The target was a four-helix bundle protein from Hymenobacter sp. BRD67.

Target sequence: MVNCPGPKENILRNKSFRFAVRVVGVHQHLTTAKREYVLAKQLLRCGTSVGAMIREAEHAESKADFIHKLAIAQKEINEALYWLELLEATDYLTPPQAQSLRADATELLKLLISSLKTAKTVSRH

Starting minibinder sequence: MSDKLKIFAEHKELLEKLAVEKATQAKVARRDGKEDSPEAKQTKRSLKVLEGILEKIEEAEEAEQ

Structure prediction before any mutation:
Amino acid sequence: MVNCPGPKENILRNKSFRFAVRVVGVHQHLTTAKREYVLAKQLLRCGTSVGAMIREAEHAESKADFIHKLAIAQKEINEALYWLELLEATDYLTPPQAQSLRADATELLKLLISSLKTAKTVSRH
Amino acid sequence: MSDKLKIFAEHKELLEKLAVEKATQAKVARRDGKEDSPEAKQTKRSLKVLEGILEKIEEAEEAEQ
Repeated sequence: MVNCPGPKENILRNKSFRFAVRVVGVHQHLTTAKREYVLAKQLLRCGTSVGAMIREAEHAESKADFIHKLAIAQKEINEALYWLELLEATDYLTPPQAQSLRADATELLKLLISSLKTAKTVSRH
Repeated sequence: MSDKLKIFAEHKELLEKLAVEKATQAKVARRDGKEDSPEAKQTKRSLKVLEGILEKIEEAEEAEQ
């Protein structure tokens, strides 16, 4: 590794990748065991997009671009949380399954909010 | 409109199509005498949840006009 991002950026990158891996597994479960394709596709798209946007933010051209890309990631993780809630409410995921996934997504959301707050605070100068 | 409801509203057409699918599945289950099966119960619960969301979306859209 030539460059090592800061501790918060490492956490975001690593946790968003692990979340994406879990989301791929959930999609496979829904489509094969539950034969649910519509909500599964939505969860797959937004749940994997979070990590992609975080990776793009690592190469942002400006602070404004960085904030923009992380804001997109925040939107995507919020959307994932809502699809997980719907999947639980419709019994396609059990409460323990949905709660575990929502805990991971909520942790990412909190990290994104913190990163955005820090980036925006510096830009006020 | 709440942030949660806004996300569902962005996908209103998809939720409408899914609700129609669940309504059709429920109708077939009644026809076949399988209303009490686990699958039919899941279908009914799914339909009720979807209809509630769609109703809230429509109410919120009317309030914003």

No experiments informed this work, and all structures and effects on binding were computational predictions.

## Candidate 1: His11Ala

After His11Ala, the modelled interface was plausibly less stable than that of the starting binder, which remained the working design. His11, on the binder's first helix, had hydrogen-bonded to target Glu79 and rested against target Trp83. The candidate could not be placed reliably, but alanine's methyl group cannot form that bond and probably offered the tryptophan little surface.

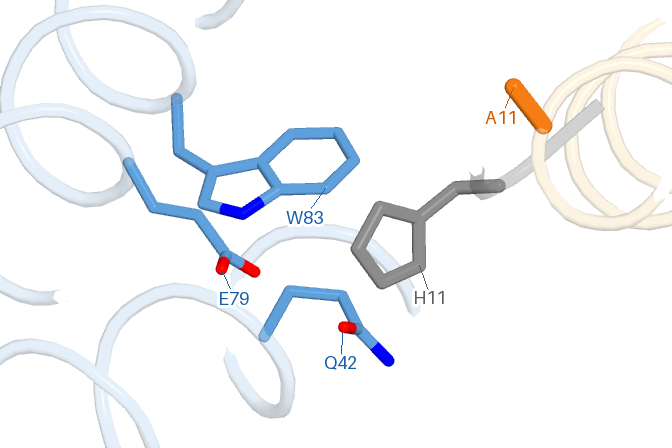
His11Ala laid onto the earlier design's pose, with the old side chain in gray, the new one in orange, and target Gln42, Glu79 and Trp83 in blue. Each close-up shows one of several predicted models, with close polar atoms joined by dashes; the description keeps to bonds found in a majority of the models.

## Candidate 2: Arg45Lys and Ser46Thr

The binder with Arg45Lys and Ser46Thr was predicted to outbind the working design by a wide margin, and replaced it. On the second helix, Lys45 preserved arginine's salt bridge to target Asp91 and also packed against that residue. Thr46, like serine, lay against target Thr90, but with an extra methyl group. A closer fit may explain the gain, although neither change was tested alone.

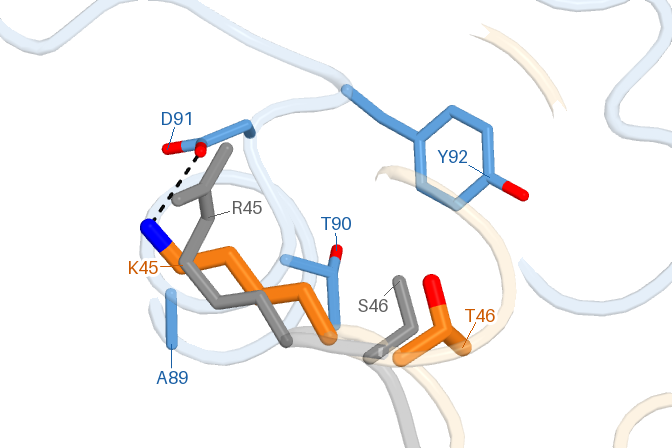
Arg45Lys and Ser46Thr beside target Ala89, Thr90, Asp91 and Tyr92.

## Candidate 3: Phe8Thr and Gln42Arg

When Phe8Thr and Gln42Arg were introduced, the predicted complex was far weaker. On the first helix, Phe8 had covered target Tyr82, Trp83 and Leu86. On the second, binder Gln42 had hydrogen-bonded to the backbone of target Thr90 and touched target Tyr92. Disturbing either site could have been costly, but no dependable structure emerged to distinguish them.

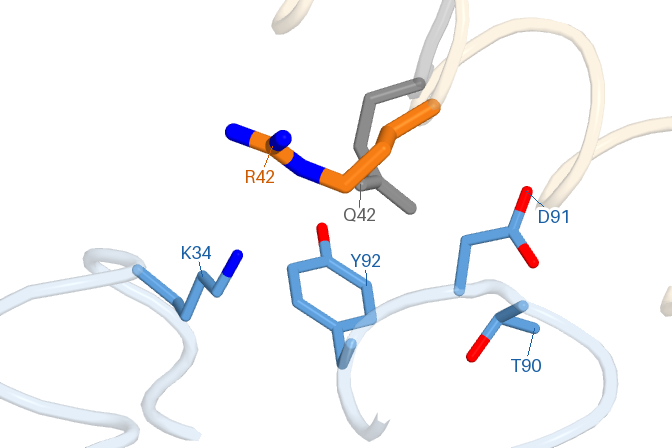
Gln42Arg with target Lys34, Thr90, Asp91 and Tyr92.

## Candidate 4: Glu10Trp and Val49Met

The computed interface after Glu10Trp and Val49Met was plausibly much less stable. Binder Glu10 had formed a salt bridge with target Lys75, while Val49, on the second helix, had sat against target Ala89 and Thr90. The new arrangement was uncertain, leaving the lost charge and crowding by larger side chains as possible causes.

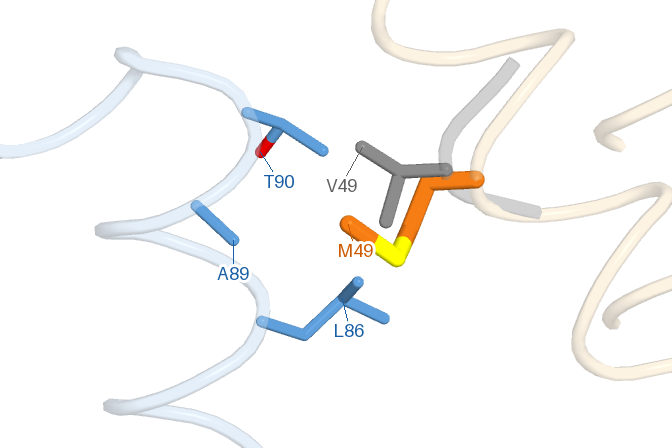
Val49Met near target Leu86, Ala89 and Thr90.

## Candidate 5: Glu10Gln and Lys22Phe

With Glu10Gln and Lys22Phe, the binder was predicted to fall far short of the working design. Both changes removed a charge from the first helix. Glutamine could not retain the salt bridge to target Lys75, nor phenylalanine the hydrogen bond from Lys22 to target Tyr92. Either loss may have mattered, though the candidate's own contacts remained unresolved.

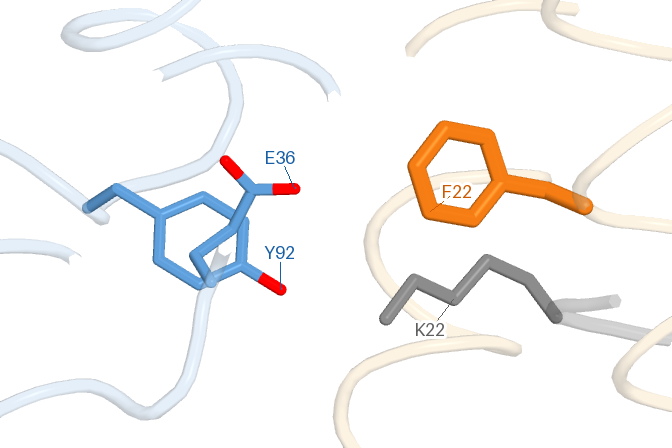
Lys22Phe with target Glu36 and Tyr92.

## Candidate 6: Leu18Tyr

Introducing Leu18Tyr made the modelled complex tighter, and the change was carried forward. Tyr18, on the first helix, kept leucine's packing against target Val38 and Leu39 and added a hydrogen bond to target Glu36. Binder Ile53 also came into contact with target Leu86. A ring tipped with a hydroxyl appeared well suited to a hydrophobic patch bordered by an acidic loop residue.

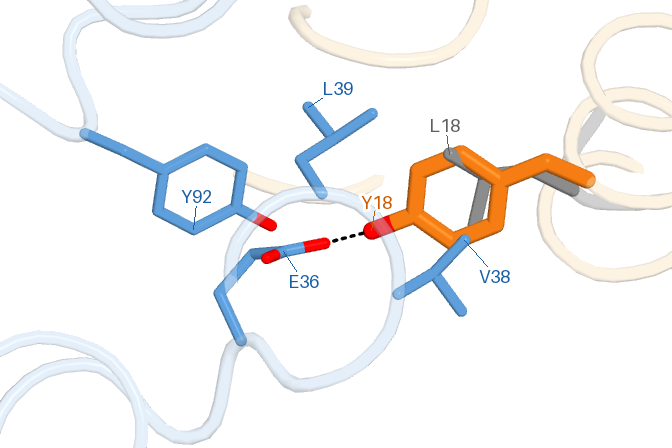
Leu18Tyr beside target Glu36, Val38, Leu39 and Tyr92.

## Candidate 7: Tyr18Trp and Lys45Glu

After Tyr18Trp and Lys45Glu, the predicted interface was plausibly far less stable than in the new working design. Tryptophan lacked the hydroxyl that Tyr18 had offered target Glu36, and glutamate put a negative charge where Lys45 had paired with target Asp91. Repulsion was a reasonable suspect, but the changes came together and yielded no trustworthy binding geometry.

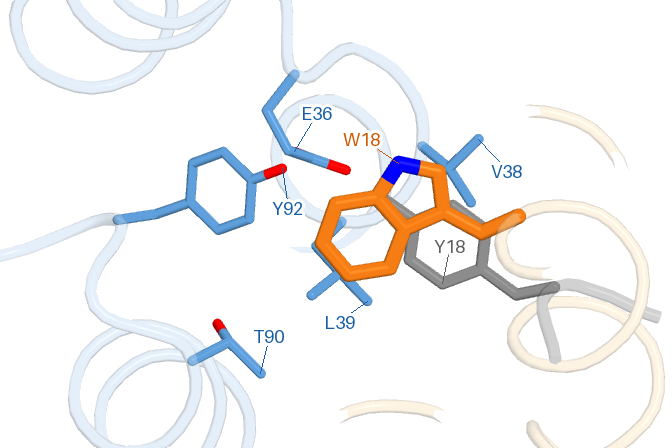
Tyr18Trp among target Glu36, Val38, Leu39, Thr90 and Tyr92.

## Candidate 8: His11Asp and Lys45Arg

The binder carrying His11Asp and Lys45Arg greatly underperformed the working design in the predictions. Its placement was unclear, but aspartate would bring a like charge toward target Glu79, His11's hydrogen-bond partner, and leave no ring against target Trp83. Arginine had earlier paired with target Asp91, although a cost from restoring it could not be excluded.

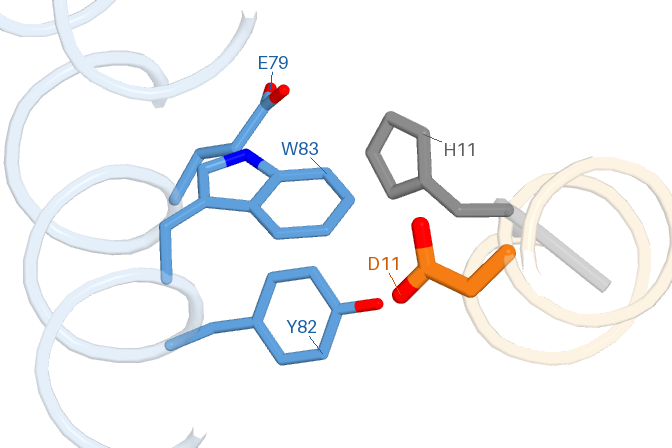
His11Asp laid onto the earlier design's pose, with target Glu79, Tyr82 and Trp83.

## Candidate 9: Gln42Phe and Lys45Arg

When Gln42Phe and Lys45Arg were combined, the computed complex was much weaker. Binder Phe42 lay against target Asp91 and Tyr92 but lost glutamine's hydrogen bond to the backbone of target Thr90. Arg45 maintained both the packing and the salt bridge with Asp91, which made the missing hydrogen bond a plausible, though unisolated, cause.

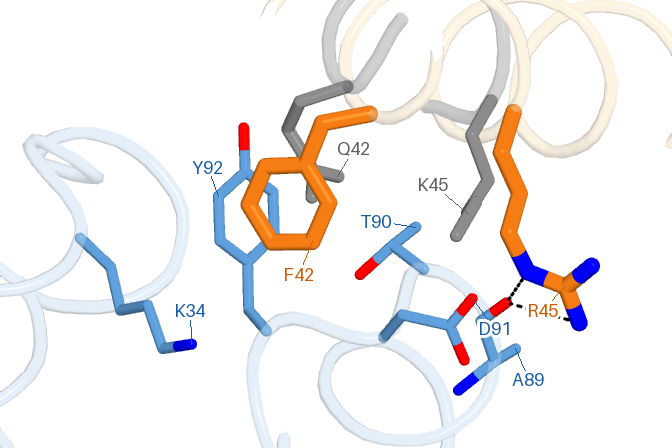
Gln42Phe and Lys45Arg with target Lys34, Ala89, Thr90, Asp91 and Tyr92.

## Candidate 10: Lys45Tyr

Lys45Tyr left the modelled interface plausibly far less stable. Tyrosine hydrogen-bonded to the backbone of target Ala89 and spread over Ala89, Thr90 and Asp91, but the salt bridge to Asp91 disappeared, as did the contact between binder Ile53 and target Leu86. Charge pairing seemed to be worth more here than broader packing.

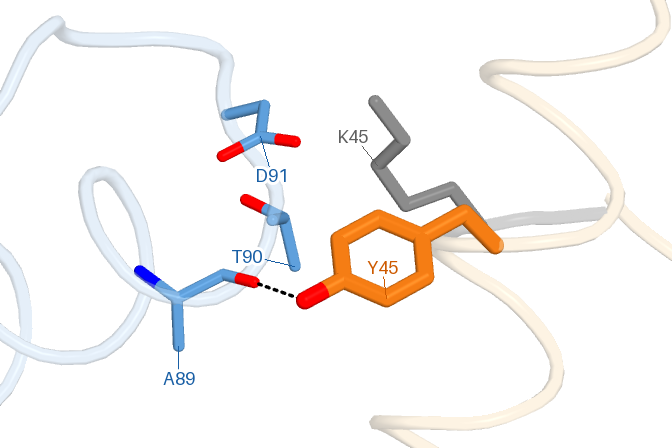
Lys45Tyr beside target Ala89, Thr90 and Asp91.

## Candidate 11: Thr46Asn

The Thr46Asn binder was expected to bind far less well than the working design. Thr46 had by now nestled against both Thr90 and Tyr92 of the target. Asparagine stayed against Tyr92 and hydrogen-bonded to it, but lost Thr90, suggesting that a new polar bond could not replace the fit of a compact, branched side chain.

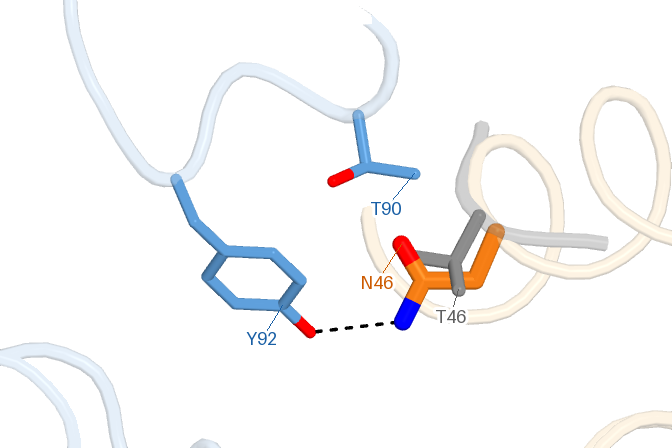
Thr46Asn with target Thr90 and Tyr92.

## Candidate 12: Val28Lys

With Val28Lys introduced, the predicted complex was essentially no different in strength, and the change was not kept. Neither side chain at this first-helix position made lasting contact with the target, which probably explained the indifference.

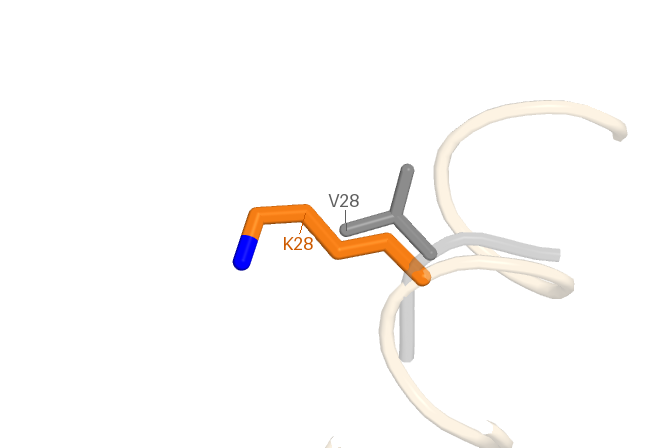
Val28Lys, with no target residue close enough to be drawn.

## Candidate 13: Tyr18Val

After Tyr18Val, the computed interface was plausibly much less stable. Valine still touched target Val38 but reached neither Leu39 nor Glu36, and binder Ile53 parted from target Leu86. Together with the earlier leucine, this suggested that the site rewarded both length and a polar tip.

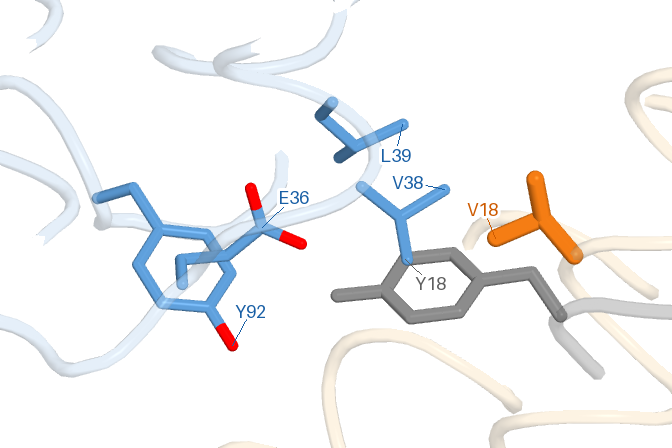
Tyr18Val near target Glu36, Val38, Leu39 and Tyr92.

## Candidate 14: His11Asn

The binder with His11Asn was predicted to underperform the working design. Asparagine remained against target Trp83 but lost the hydrogen bond to target Glu79, and a new contact between binder Lys45 and target Thr90 did not compensate. As with alanine, the missing bond was the likely cost.

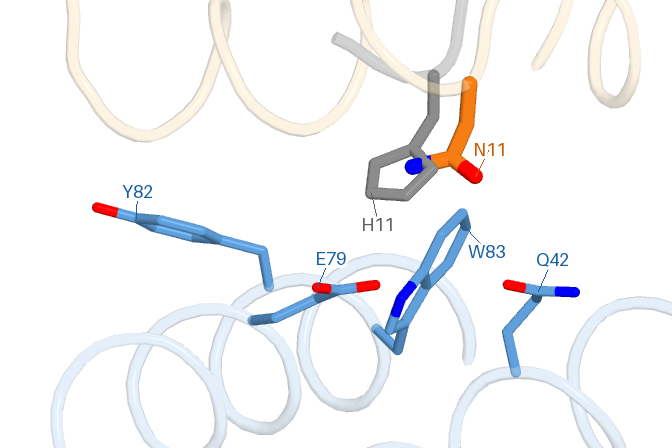
His11Asn with target Gln42, Glu79, Tyr82 and Trp83.

## Candidate 15: Phe8Pro and Val20Ala

When Phe8Pro and Val20Ala were introduced, the modelled complex was tighter, and this candidate became the working design. Binder Phe8 had by then touched only target Tyr82, a contact that proline preserved. Position 20, also on the first helix, had no persistent target contact before or after, while binder Lys4 lost its packing and salt bridge with target Glu85. The contacts did not explain the gain, and neither change could be credited alone.

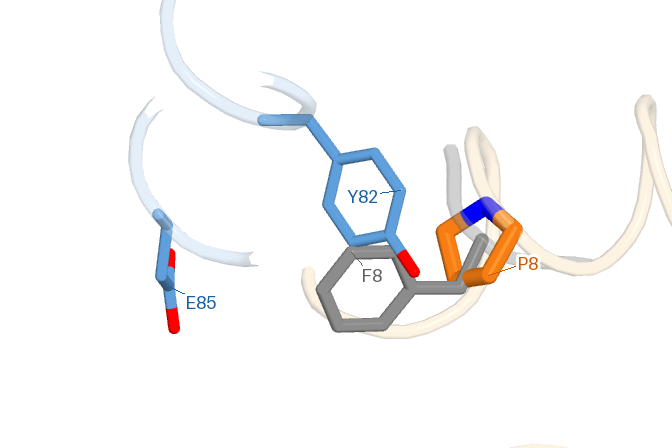
Phe8Pro beside target Tyr82 and Glu85.

## Candidate 16: Pro8Leu and Lys22Ile

The predicted interface after Pro8Leu and Lys22Ile was plausibly far less stable, and both changes were dropped. Leu8 still met target Tyr82, while Ile22 gave up only lysine's glancing contact with target Tyr92. Binder Lys4 and Glu10 even regained salt bridges to target Glu85 and Lys75, respectively, so the contacts left the large decline unexplained.

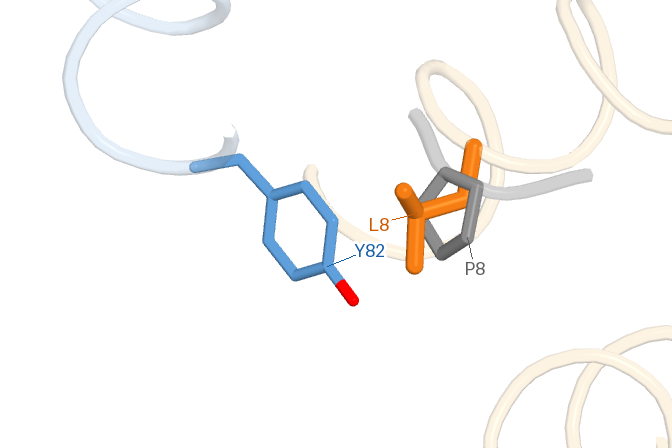
Pro8Leu with target Tyr82.

## The final design

Candidate 15 was the best overall, carrying Phe8Pro, Leu18Tyr, Val20Ala, Arg45Lys and Ser46Thr. It was predicted to bind far better than the starting design, and its interface was modelled with confidence.

Final sequence: MSDKLKIPAEHKELLEKYAAEKATQAKVARRDGKEDSPEAKQTKKTLKVLEGILEKIEEAEEAEQ

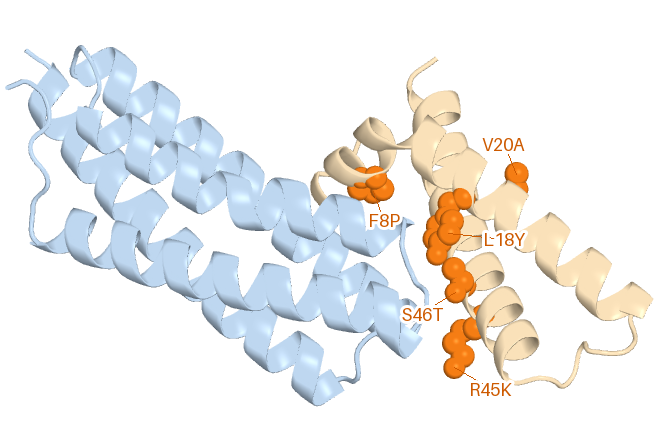
The whole final complex, with the target in pale blue, the binder in pale orange, and side chains that differ from the start as orange spheres.

On the binder's first helix, the predictions favored rings that could both pack and hydrogen-bond: histidine at position 11 for target Glu79 and Trp83, and tyrosine at 18 for target Glu36, Val38 and Leu39. Nonpolar Ile7, Pro8, Leu14 and Leu15 supplied the surrounding packing, including contacts with target Tyr82 and Trp83, although proline was favored only in company with Val20Ala.

On the second helix, they favored glutamine at 42 to bond with the backbone of target Thr90, positively charged lysine at 45 for target Asp91, and compact threonine at 46, which in the final model packed against and hydrogen-bonded to target Tyr92. Hydrophobic Val49 and Ile53 covered target Ala89, Thr90 and Leu86.

The predictions disfavored smaller side chains at binder positions 11 and 18, tyrosine in place of the charge at 45, and asparagine at 46. Paired changes argued more tentatively against acidic residues facing target Glu79 or Asp91, bulkier residues at binder positions 42 and 49, and removal of the charges at 10 and 22.